# Recognition of a PBS lyase by an antibody Fv

The starting design was an antibody Fv of 226 residues, modelled against a helical surface of a PBS lyase from unclassified Methanoculleus. Every structure and binding effect described here was predicted by computation, not measured.

Target sequence: MFIAALDHDEAPYRWGAAEALGRMRDERAVEPLIKRLHDDDWRVRLKAAWSLGQIGDPRALPHLRRLMKDRSEAVADMAGEAVRGIQTRMLRKRKED

Starting design: VH: QVQLQQPGAELVQPGTSVRLSCKASGYTFTEYDMHWVKQRPGQGLEWIGEIFLYDDDTNYNEKFKTKATLTVDKSSSTAYMQLSSLTSEDSAVYYCTRFNDLLMAFDYWGQGTLVTVSA VL: DIQMTQSPASLSASVGETVTITCRASGNIINFLAWYQQKQGKSPQLLVYNANNLADGVPSRFSGSESGTQYSLKINSLQPEDFGSYYCQHLFYPPFTFGSGTKLELK

Computed backbone of the complex, before any changes:
Amino acid sequence: MFIAALDHDEAPYRWGAAEALGRMRDERAVEPLIKRLHDDDWRVRLKAAWSLGQIGDPRALPHLRRLMKDRSEAVADMAGEAVRGIQTRMLRKRKED
Amino acid sequence: QVQLQQPGAELVQPGTSVRLSCKASGYTFTEYDMHWVKQRPGQGLEWIGEIFLYDDDTNYNEKFKTKATLTVDKSSSTAYMQLSSLTSEDSAVYYCTRFNDLLMAFDYWGQGTLVTVSA
Amino acid sequence: DIQMTQSPASLSASVGETVTITCRASGNIINFLAWYQQKQGKSPQLLVYNANNLADGVPSRFSGSESGTQYSLKINSLQPEDFGSYYCQHLFYPPFTFGSGTKLELK
Repeated sequence: MFIAALDHDEAPYRWGAAEALGRMRDERAVEPLIKRLHDDDWRVRLKAAWSLGQIGDPRALPHLRRLMKDRSEAVADMAGEAVRGIQTRMLRKRKED
Repeated sequence: QVQLQQPGAELVQPGTSVRLSCKASGYTFTEYDMHWVKQRPGQGLEWIGEIFLYDDDTNYNEKFKTKATLTVDKSSSTAYMQLSSLTSEDSAVYYCTRFNDLLMAFDYWGQGTLVTVSA
Repeated sequence: DIQMTQSPASLSASVGETVTITCRASGNIINFLAWYQQKQGKSPQLLVYNANNLADGVPSRFSGSESGTQYSLKINSLQPEDFGSYYCQHLFYPPFTFGSGTKLELK
């Protein structure tokens, strides 16, 4: 299962798992992906942020907002794009209600 | 209705500290982060910092990193900012304001506390 | 740090006029920009979020727009209650800096 691979010793396995979970949009991955926003490897953080944006669960919002101060500019930018993606989905839901 | 209640004024002496309060009501306090903003008389707005209600982590504007300390009391739905080593440059109105993650904006503001550092 | 350059610093206008206030961000903020109104002696109030979305209860004569890193607040057909100060703020990565403000005064 890709969720278990988020804890793999090798970073490429972790960021690959993060990307796969985002493509699947599996809501069960939200909390494990939030944990990966603190990963030592910048690409793991990048893919976790992207994937949380794809899943679109608002639980990620406060954590993605914190990631906007990430030392990697690419990660900070991705966190911003992920927040916008979640905003778009949540505001669309409000209109449908 | 959402309200952030702040005392109107504090008169303090140079070199002392003051703790400003911000009592929240009308919403679930722990669902929104709290920010603080300074405004000197006749001047613009300066962002001081934020406290995350999820885990009490803080993030400060570098300008205020040694001046301000943000805390919360979740049981009383109250946010606090302590200002240390007060000087005349600290005389200002201090606002608490609620951050709305969905809007990415400050949607509700306290009335502000006027801090006057007397000579 | 991202700086917000706001202009003009002050603006005199008559009731019924249309005015525009601008802010330019020193870097990309991907439209995480808010506009606030502050009347004399009062706290700021949110007018616009995400550069172009009106907050609840804000009259439709207010509108926000963006082009690249330049953001604008337009007030059509000014009303007496619109006079006061206006601030932009970016909400991308901290520090969340404000523009220097625009004081809108009755001519």

Binder residues are marked HC (heavy chain) or LC (light chain), and unmarked residues belong to the target. Numbering runs sequentially along each chain and follows no antibody convention.

The heavy chain gathered around two adjacent target arginines. R65 formed salt bridges with HC D33, HC E50 and HC D101, and lay against HC F52, HC F99 and HC M104. R66 paired with HC D55, while HC Y54 rested on H63. In CDR-H3, HC L102 reached Q87, M90 and L91. The light chain covered M68, G80, V83 and R84, largely with aromatic side chains, and made hydrogen bonds to R84 and Q87.

1. HC D101->K + LC F92->Y was a large predicted loss for binding relative to the starting design. The aspartate had touched L61 and paired with R65, and the phenylalanine had rested on M68. The variant could not be placed reliably, so its contacts were unknown. A lysine beside R65 would plausibly turn attraction into repulsion, although the added tyrosine hydroxyl may also have contributed.

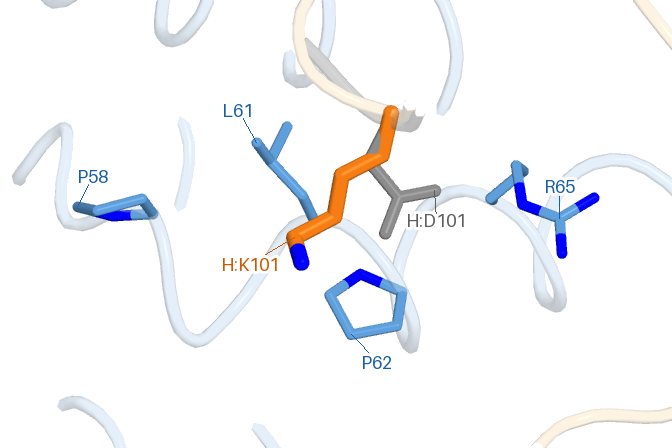
HC D101->K is overlaid on the earlier pose near P58, L61, P62 and R65, with the old side chain gray, the new one orange and target residues blue. In every panel, a dashed line is a polar contact in that particular model; only those that persist from model to model count as bonds in the text.

2. For HC D33->L + HC E50->G + HC D55->E, the computed consequence was much poorer binding, and the starting design stood. The first two edits removed two of the three carboxylates around R65, and the third lengthened a partner of R66 while keeping its charge. No dependable model of the complex emerged. Leaving an enclosed arginine short of countercharges was a likely cost, though the edits were not separated.

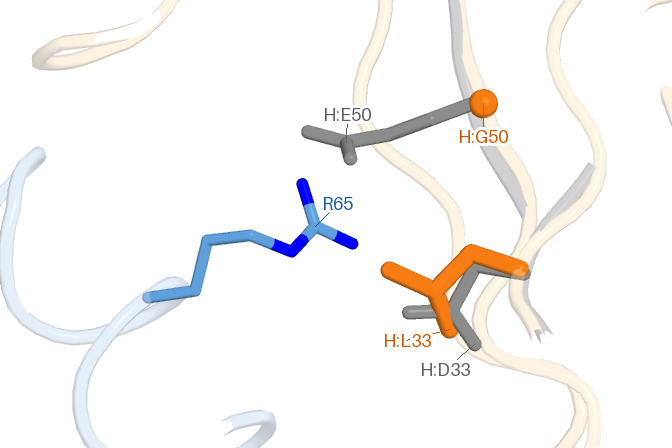
HC D33->L and HC E50->G are superimposed on the earlier pose beside R65.

3. HC Y54->E was predicted to be favorable for binding and was carried forward. The tyrosine, in CDR-H2, had lain against H63, whereas the glutamate formed a salt bridge with R66. Elsewhere, HC L102 exchanged its packing against Q87 for contact with L61. An arginine can engage several carboxylates at once, which may explain why another acid served this loop better than an aromatic ring.

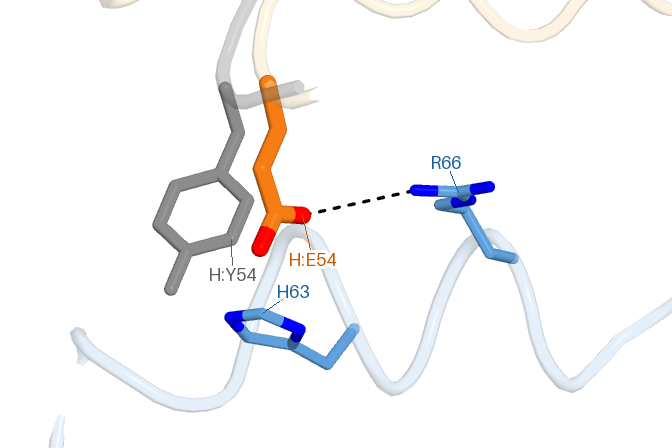
HC Y54->E is shown with H63 and R66.

4. On HC D101->N + HC L102->F, the computed verdict was a large loss against the best design so far. In that design the aspartate touched P62 and paired with R65, while the leucine contacted L61, M90 and L91 and hydrogen-bonded to Q87 through the backbone. The variant had no trustworthy placement, so contacts could not show whether the lost charge, the added bulk or their combination was responsible.

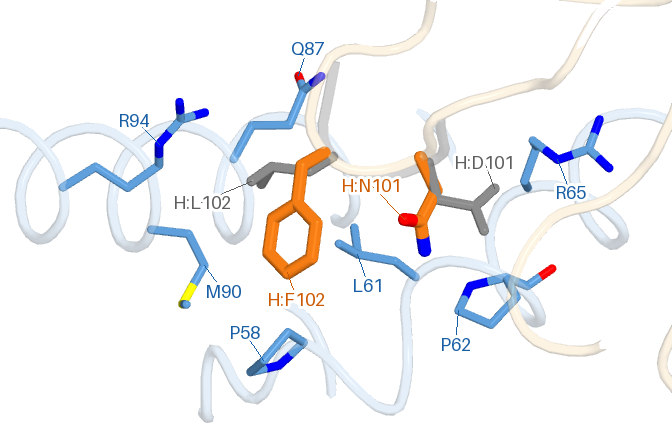
HC D101->N + HC L102->F is laid onto the earlier pose near P62, R65, Q87 and M90.

5. HC L102->F alone rendered the binder less potent, by prediction, than the best design so far, and was set aside. The phenylalanine preserved the backbone hydrogen bond to Q87 and the packing against M90 and L91, but lost L61. In this version of CDR-H3, a branched leucine apparently fitted the nonpolar surface better than a flat ring. The loss was smaller than in trial 4, suggesting that the asparagine had added a cost there.

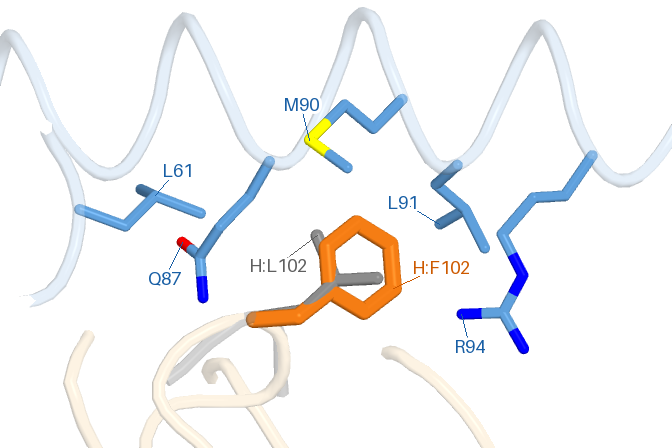
HC L102->F is shown among L61, Q87, M90, L91 and R94.

6. With HC M104->N + LC I30->N + LC D56->E, modelled affinity fell far below that of the best design so far. The methionine had packed against R65, M68 and V83, whereas its replacement only grazed R65, V83 and Q87. LC N30 kept the backbone hydrogen bond to R84 but lost G80, and LC E56 did not maintain the aspartate's salt bridge with R94. Bridges from HC E54 and HC D57 to R66 also disappeared. Small polar side chains probably covered the nonpolar patch poorly, but no single edit could be blamed.

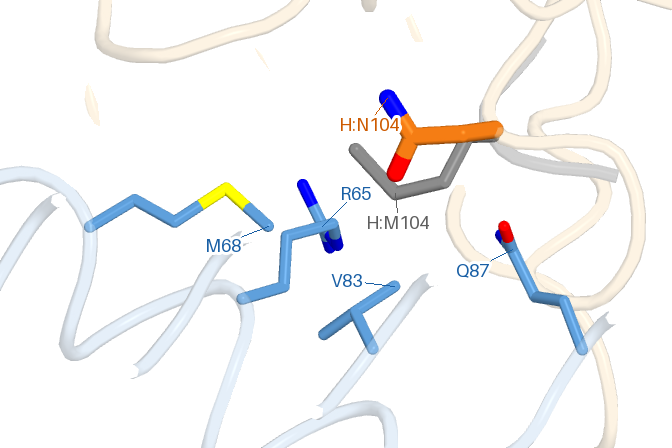
HC M104->N is shown with R65, M68, V83 and Q87.

7. HC D33->Y was a large loss for predicted binding and was not kept. The CDR-H1 aspartate had formed a salt bridge with R65; the tyrosine instead lay against that arginine and hydrogen-bonded to R66. Meanwhile R66 lost its contacts with HC F52 and HC E54, and R84 lost LC F32. The bulky neutral ring seemed both to deprive one arginine of a countercharge and to disturb the partners of its neighbor.

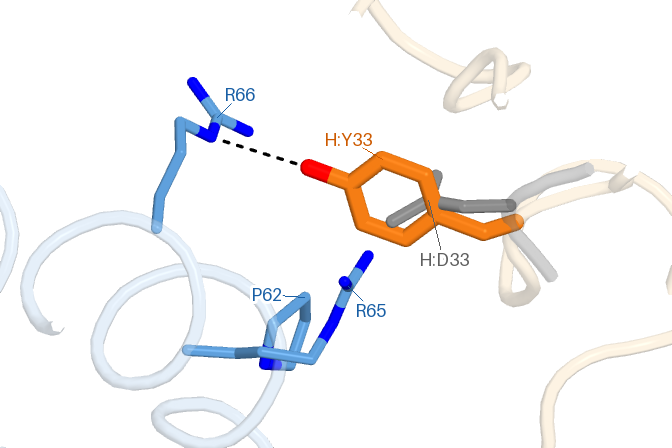
HC D33->Y is shown beside P62, R65 and R66.

8. The expected consequence of HC F52->K + HC D101->Q was far weaker binding than in the best design so far. The lysine still lay against R66, as the phenylalanine had, but brought a positive charge close to it, and the bridge from HC D57 to R66 was lost. The glutamine touched L61 and P62 without replacing the salt bridge to R65. Repulsion at R66 was a plausible cause, although its share could not be isolated.

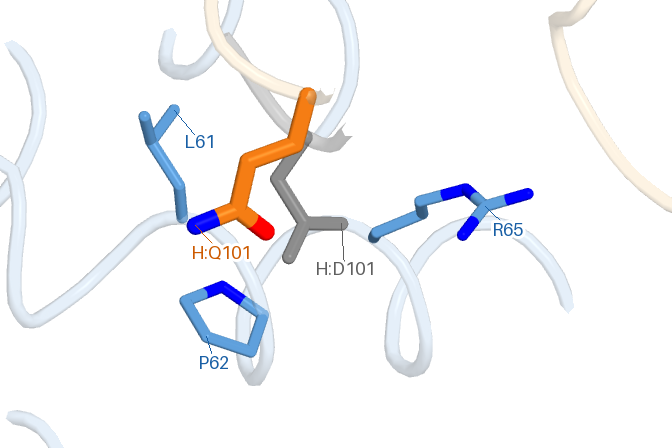
HC D101->Q is shown with L61, P62 and R65.

9. HC F99->L + LC Y49->R was computed to be strongly unfavorable, and neither edit was retained. The CDR-H3 phenylalanine had packed against R65, while the framework tyrosine had only brushed the target's L91. The variant's position on the target was uncertain. On chemical grounds, it may have suffered from losing an aromatic face beside R65, from adding positive charge near an arginine-rich surface, or from both.

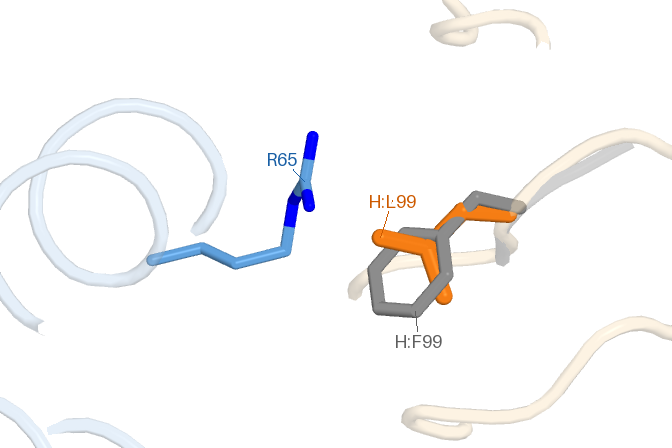
HC F99->L is overlaid on the earlier pose next to R65.

10. For HC L102->F + HC M104->W + LC Y93->K, the predicted verdict was a gain, and all three edits entered the best design so far. The tryptophan kept the methionine's contacts with R65, M68 and V83 and added L61, while HC F102 retained only M90. In CDR-L3, the lysine gave up the tyrosine's contact with M68, lay against A76 and formed salt bridges with E73 and D77. Since the phenylalanine alone had been harmful, the benefit probably came from the tryptophan taking over L61, the lysine reaching the acidic patch, or both.

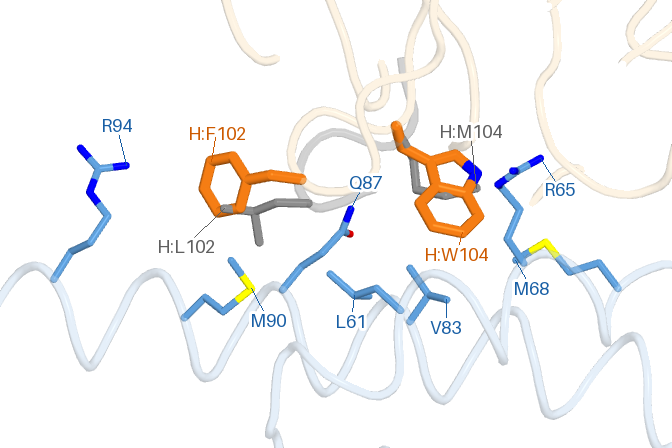
HC M104->W and HC L102->F are shown with L61, R65, M68, V83 and M90.

11. HC F99->K + HC F102->W + HC W104->Y left the binder far less potent, as modelled, than the best design so far. The three original rings had together covered L61, R65, M68, V83 and M90, and no reliable arrangement was found for their replacements. A lysine facing R65 could have been repelled, and resizing the other two rings could have spoiled the fit of CDR-H3.

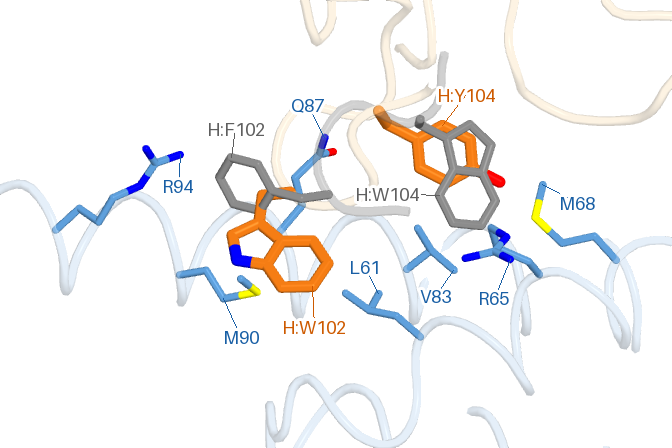
HC W104->Y and HC F102->W are shown near L61, R65, M68, V83 and M90.

12. With LC F32->K, predicted affinity was lowered, and the best design so far was unchanged. The CDR-L1 phenylalanine had spanned M68, G80, V83 and R84. The lysine kept only V83 and added a hydrogen bond to Q87, while HC D57 regained a bridge to R66 that had lapsed in trial 10. These polar contacts apparently did not offset the reduced packing or the placement of a cation near R84.

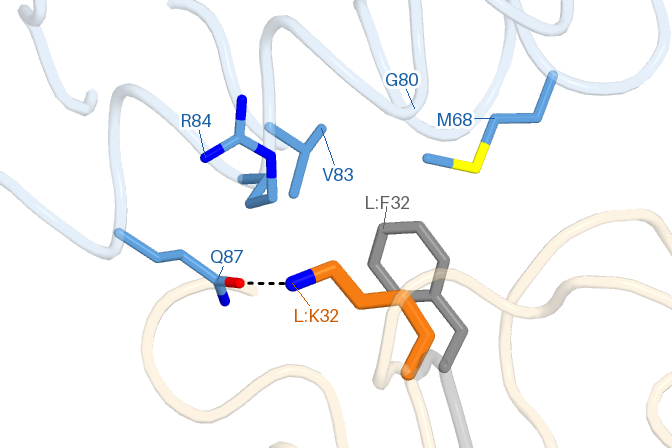
LC F32->K is shown with M68, G80, V83, R84 and Q87.

13. HC D101->N + LC F32->L was a predicted gain for binding, and both edits were carried forward. The asparagine stayed against P62 but gave up the salt bridge to R65, and the leucine retained only R84 among the ring's partners. HC D57 regained its bridge to R66, but that had also happened in trial 12, so the contacts did not readily explain the gain. The same asparagine had been part of a large loss in trial 4, suggesting that its effect depended on the surrounding residues.

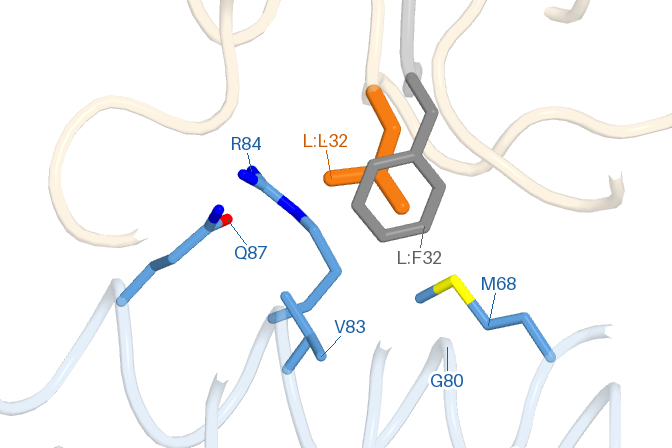
LC F32->L is shown with M68, G80, V83, R84 and Q87.

14. Under HC N59->D + LC L91->I, computed binding held about level with the best design so far, and the edits were not adopted. The aspartate lay against K69 as the asparagine had, without forming a salt bridge. The isoleucine, like the leucine, scarcely reached M68. Merely placing an acid near a lysine appeared to bring little.

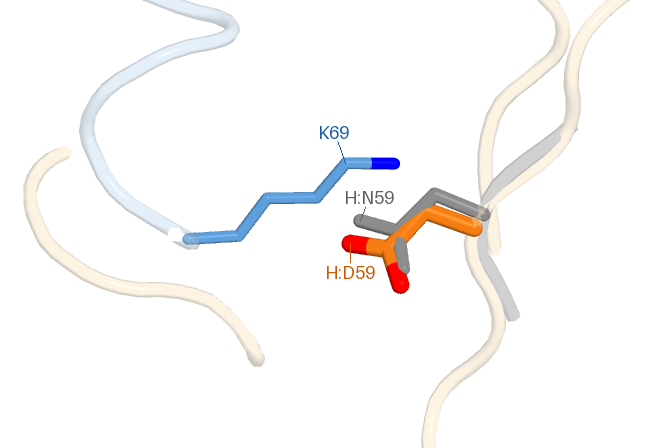
HC N59->D is shown beside K69.

15. LC N53->K had essentially no predicted effect on binding and was not kept. Both side chains at this CDR-L2 position made only glancing contact with the target's L91. The added charge was probably tolerated because it lay at the rim of the interface.

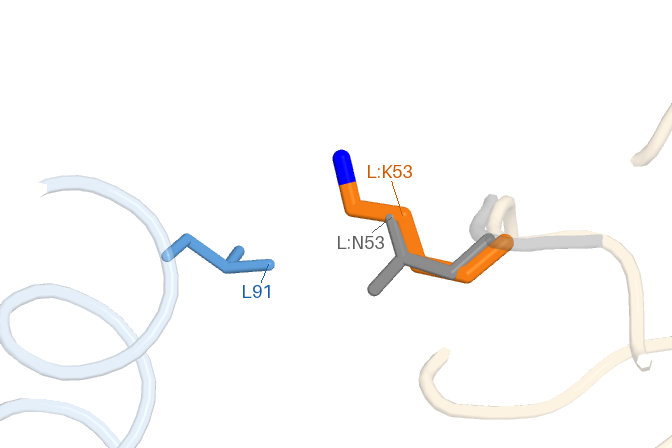
LC N53->K is shown beside the target's L91.

16. On HC H35->Q, the computed verdict was roughly neutral, and the best design so far remained. Histidine and glutamine at this CDR-H1 position both only skirted R65, suggesting that neither did much to hold it.

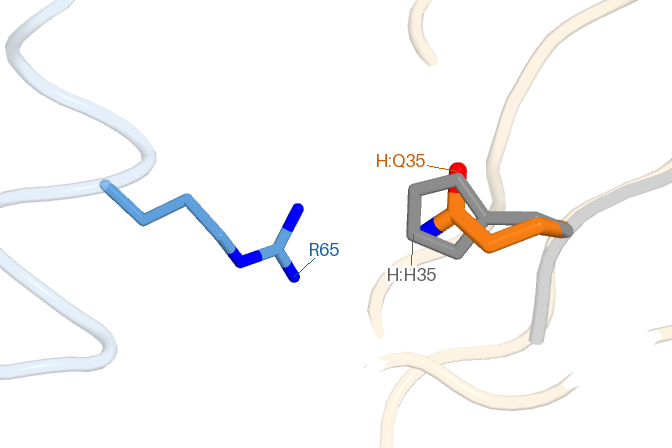
HC H35->Q is shown beside R65.

The best design overall came from trial 13 and was predicted to bind far better than the starting design. It carried HC Y54->E + HC D101->N + HC L102->F + HC M104->W + LC F32->L + LC Y93->K.

Final design: VH: QVQLQQPGAELVQPGTSVRLSCKASGYTFTEYDMHWVKQRPGQGLEWIGEIFLEDDDTNYNEKFKTKATLTVDKSSSTAYMQLSSLTSEDSAVYYCTRFNNFLWAFDYWGQGTLVTVSA VL: DIQMTQSPASLSASVGETVTITCRASGNIINLLAWYQQKQGKSPQLLVYNANNLADGVPSRFSGSESGTQYSLKINSLQPEDFGSYYCQHLFKPPFTFGSGTKLELK

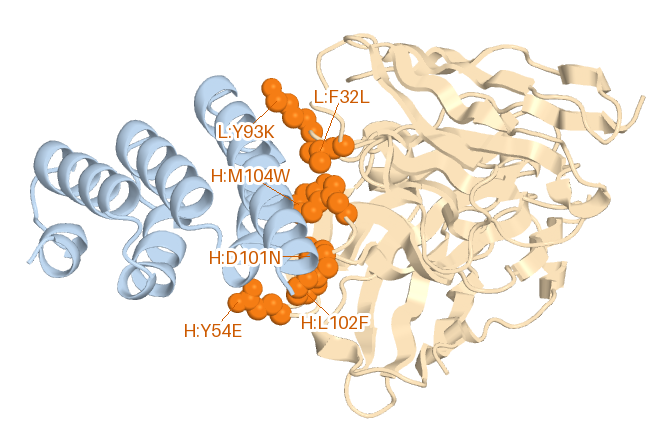
The whole final complex is shown with the target pale blue, the binder pale orange and the side chains that differ from the start as orange spheres.

The predictions favored a binder that surrounded R65 and R66 with acids and aromatic faces: HC D33, HC E50 and HC F99 for the first, and HC E54, HC D55, HC D57 and HC F52 for the second. They also favored a large hydrophobic side chain at HC 104, covering L61, M68 and V83, together with a lysine at LC 93 facing D77, although these two were introduced only in combination. Nonpolar residues at HC 102, LC 30, LC 32 and LC 92 covered M90, G80, R84 and M68, and LC N50 supplied a hydrogen bond to Q87. A neutral asparagine at HC 101 suited the final setting, so that salt bridge to R65 was not indispensable.

The predictions disfavored variants that removed the acids at HC 33 and HC 50, put small polar residues on the nonpolar patch, or placed lysine near the target's arginines at HC 52, HC 99, HC 101 or LC 32. Most of that evidence came from combined edits. Changes at lightly touching positions such as HC 35, LC 53 and LC 91 made little predicted difference.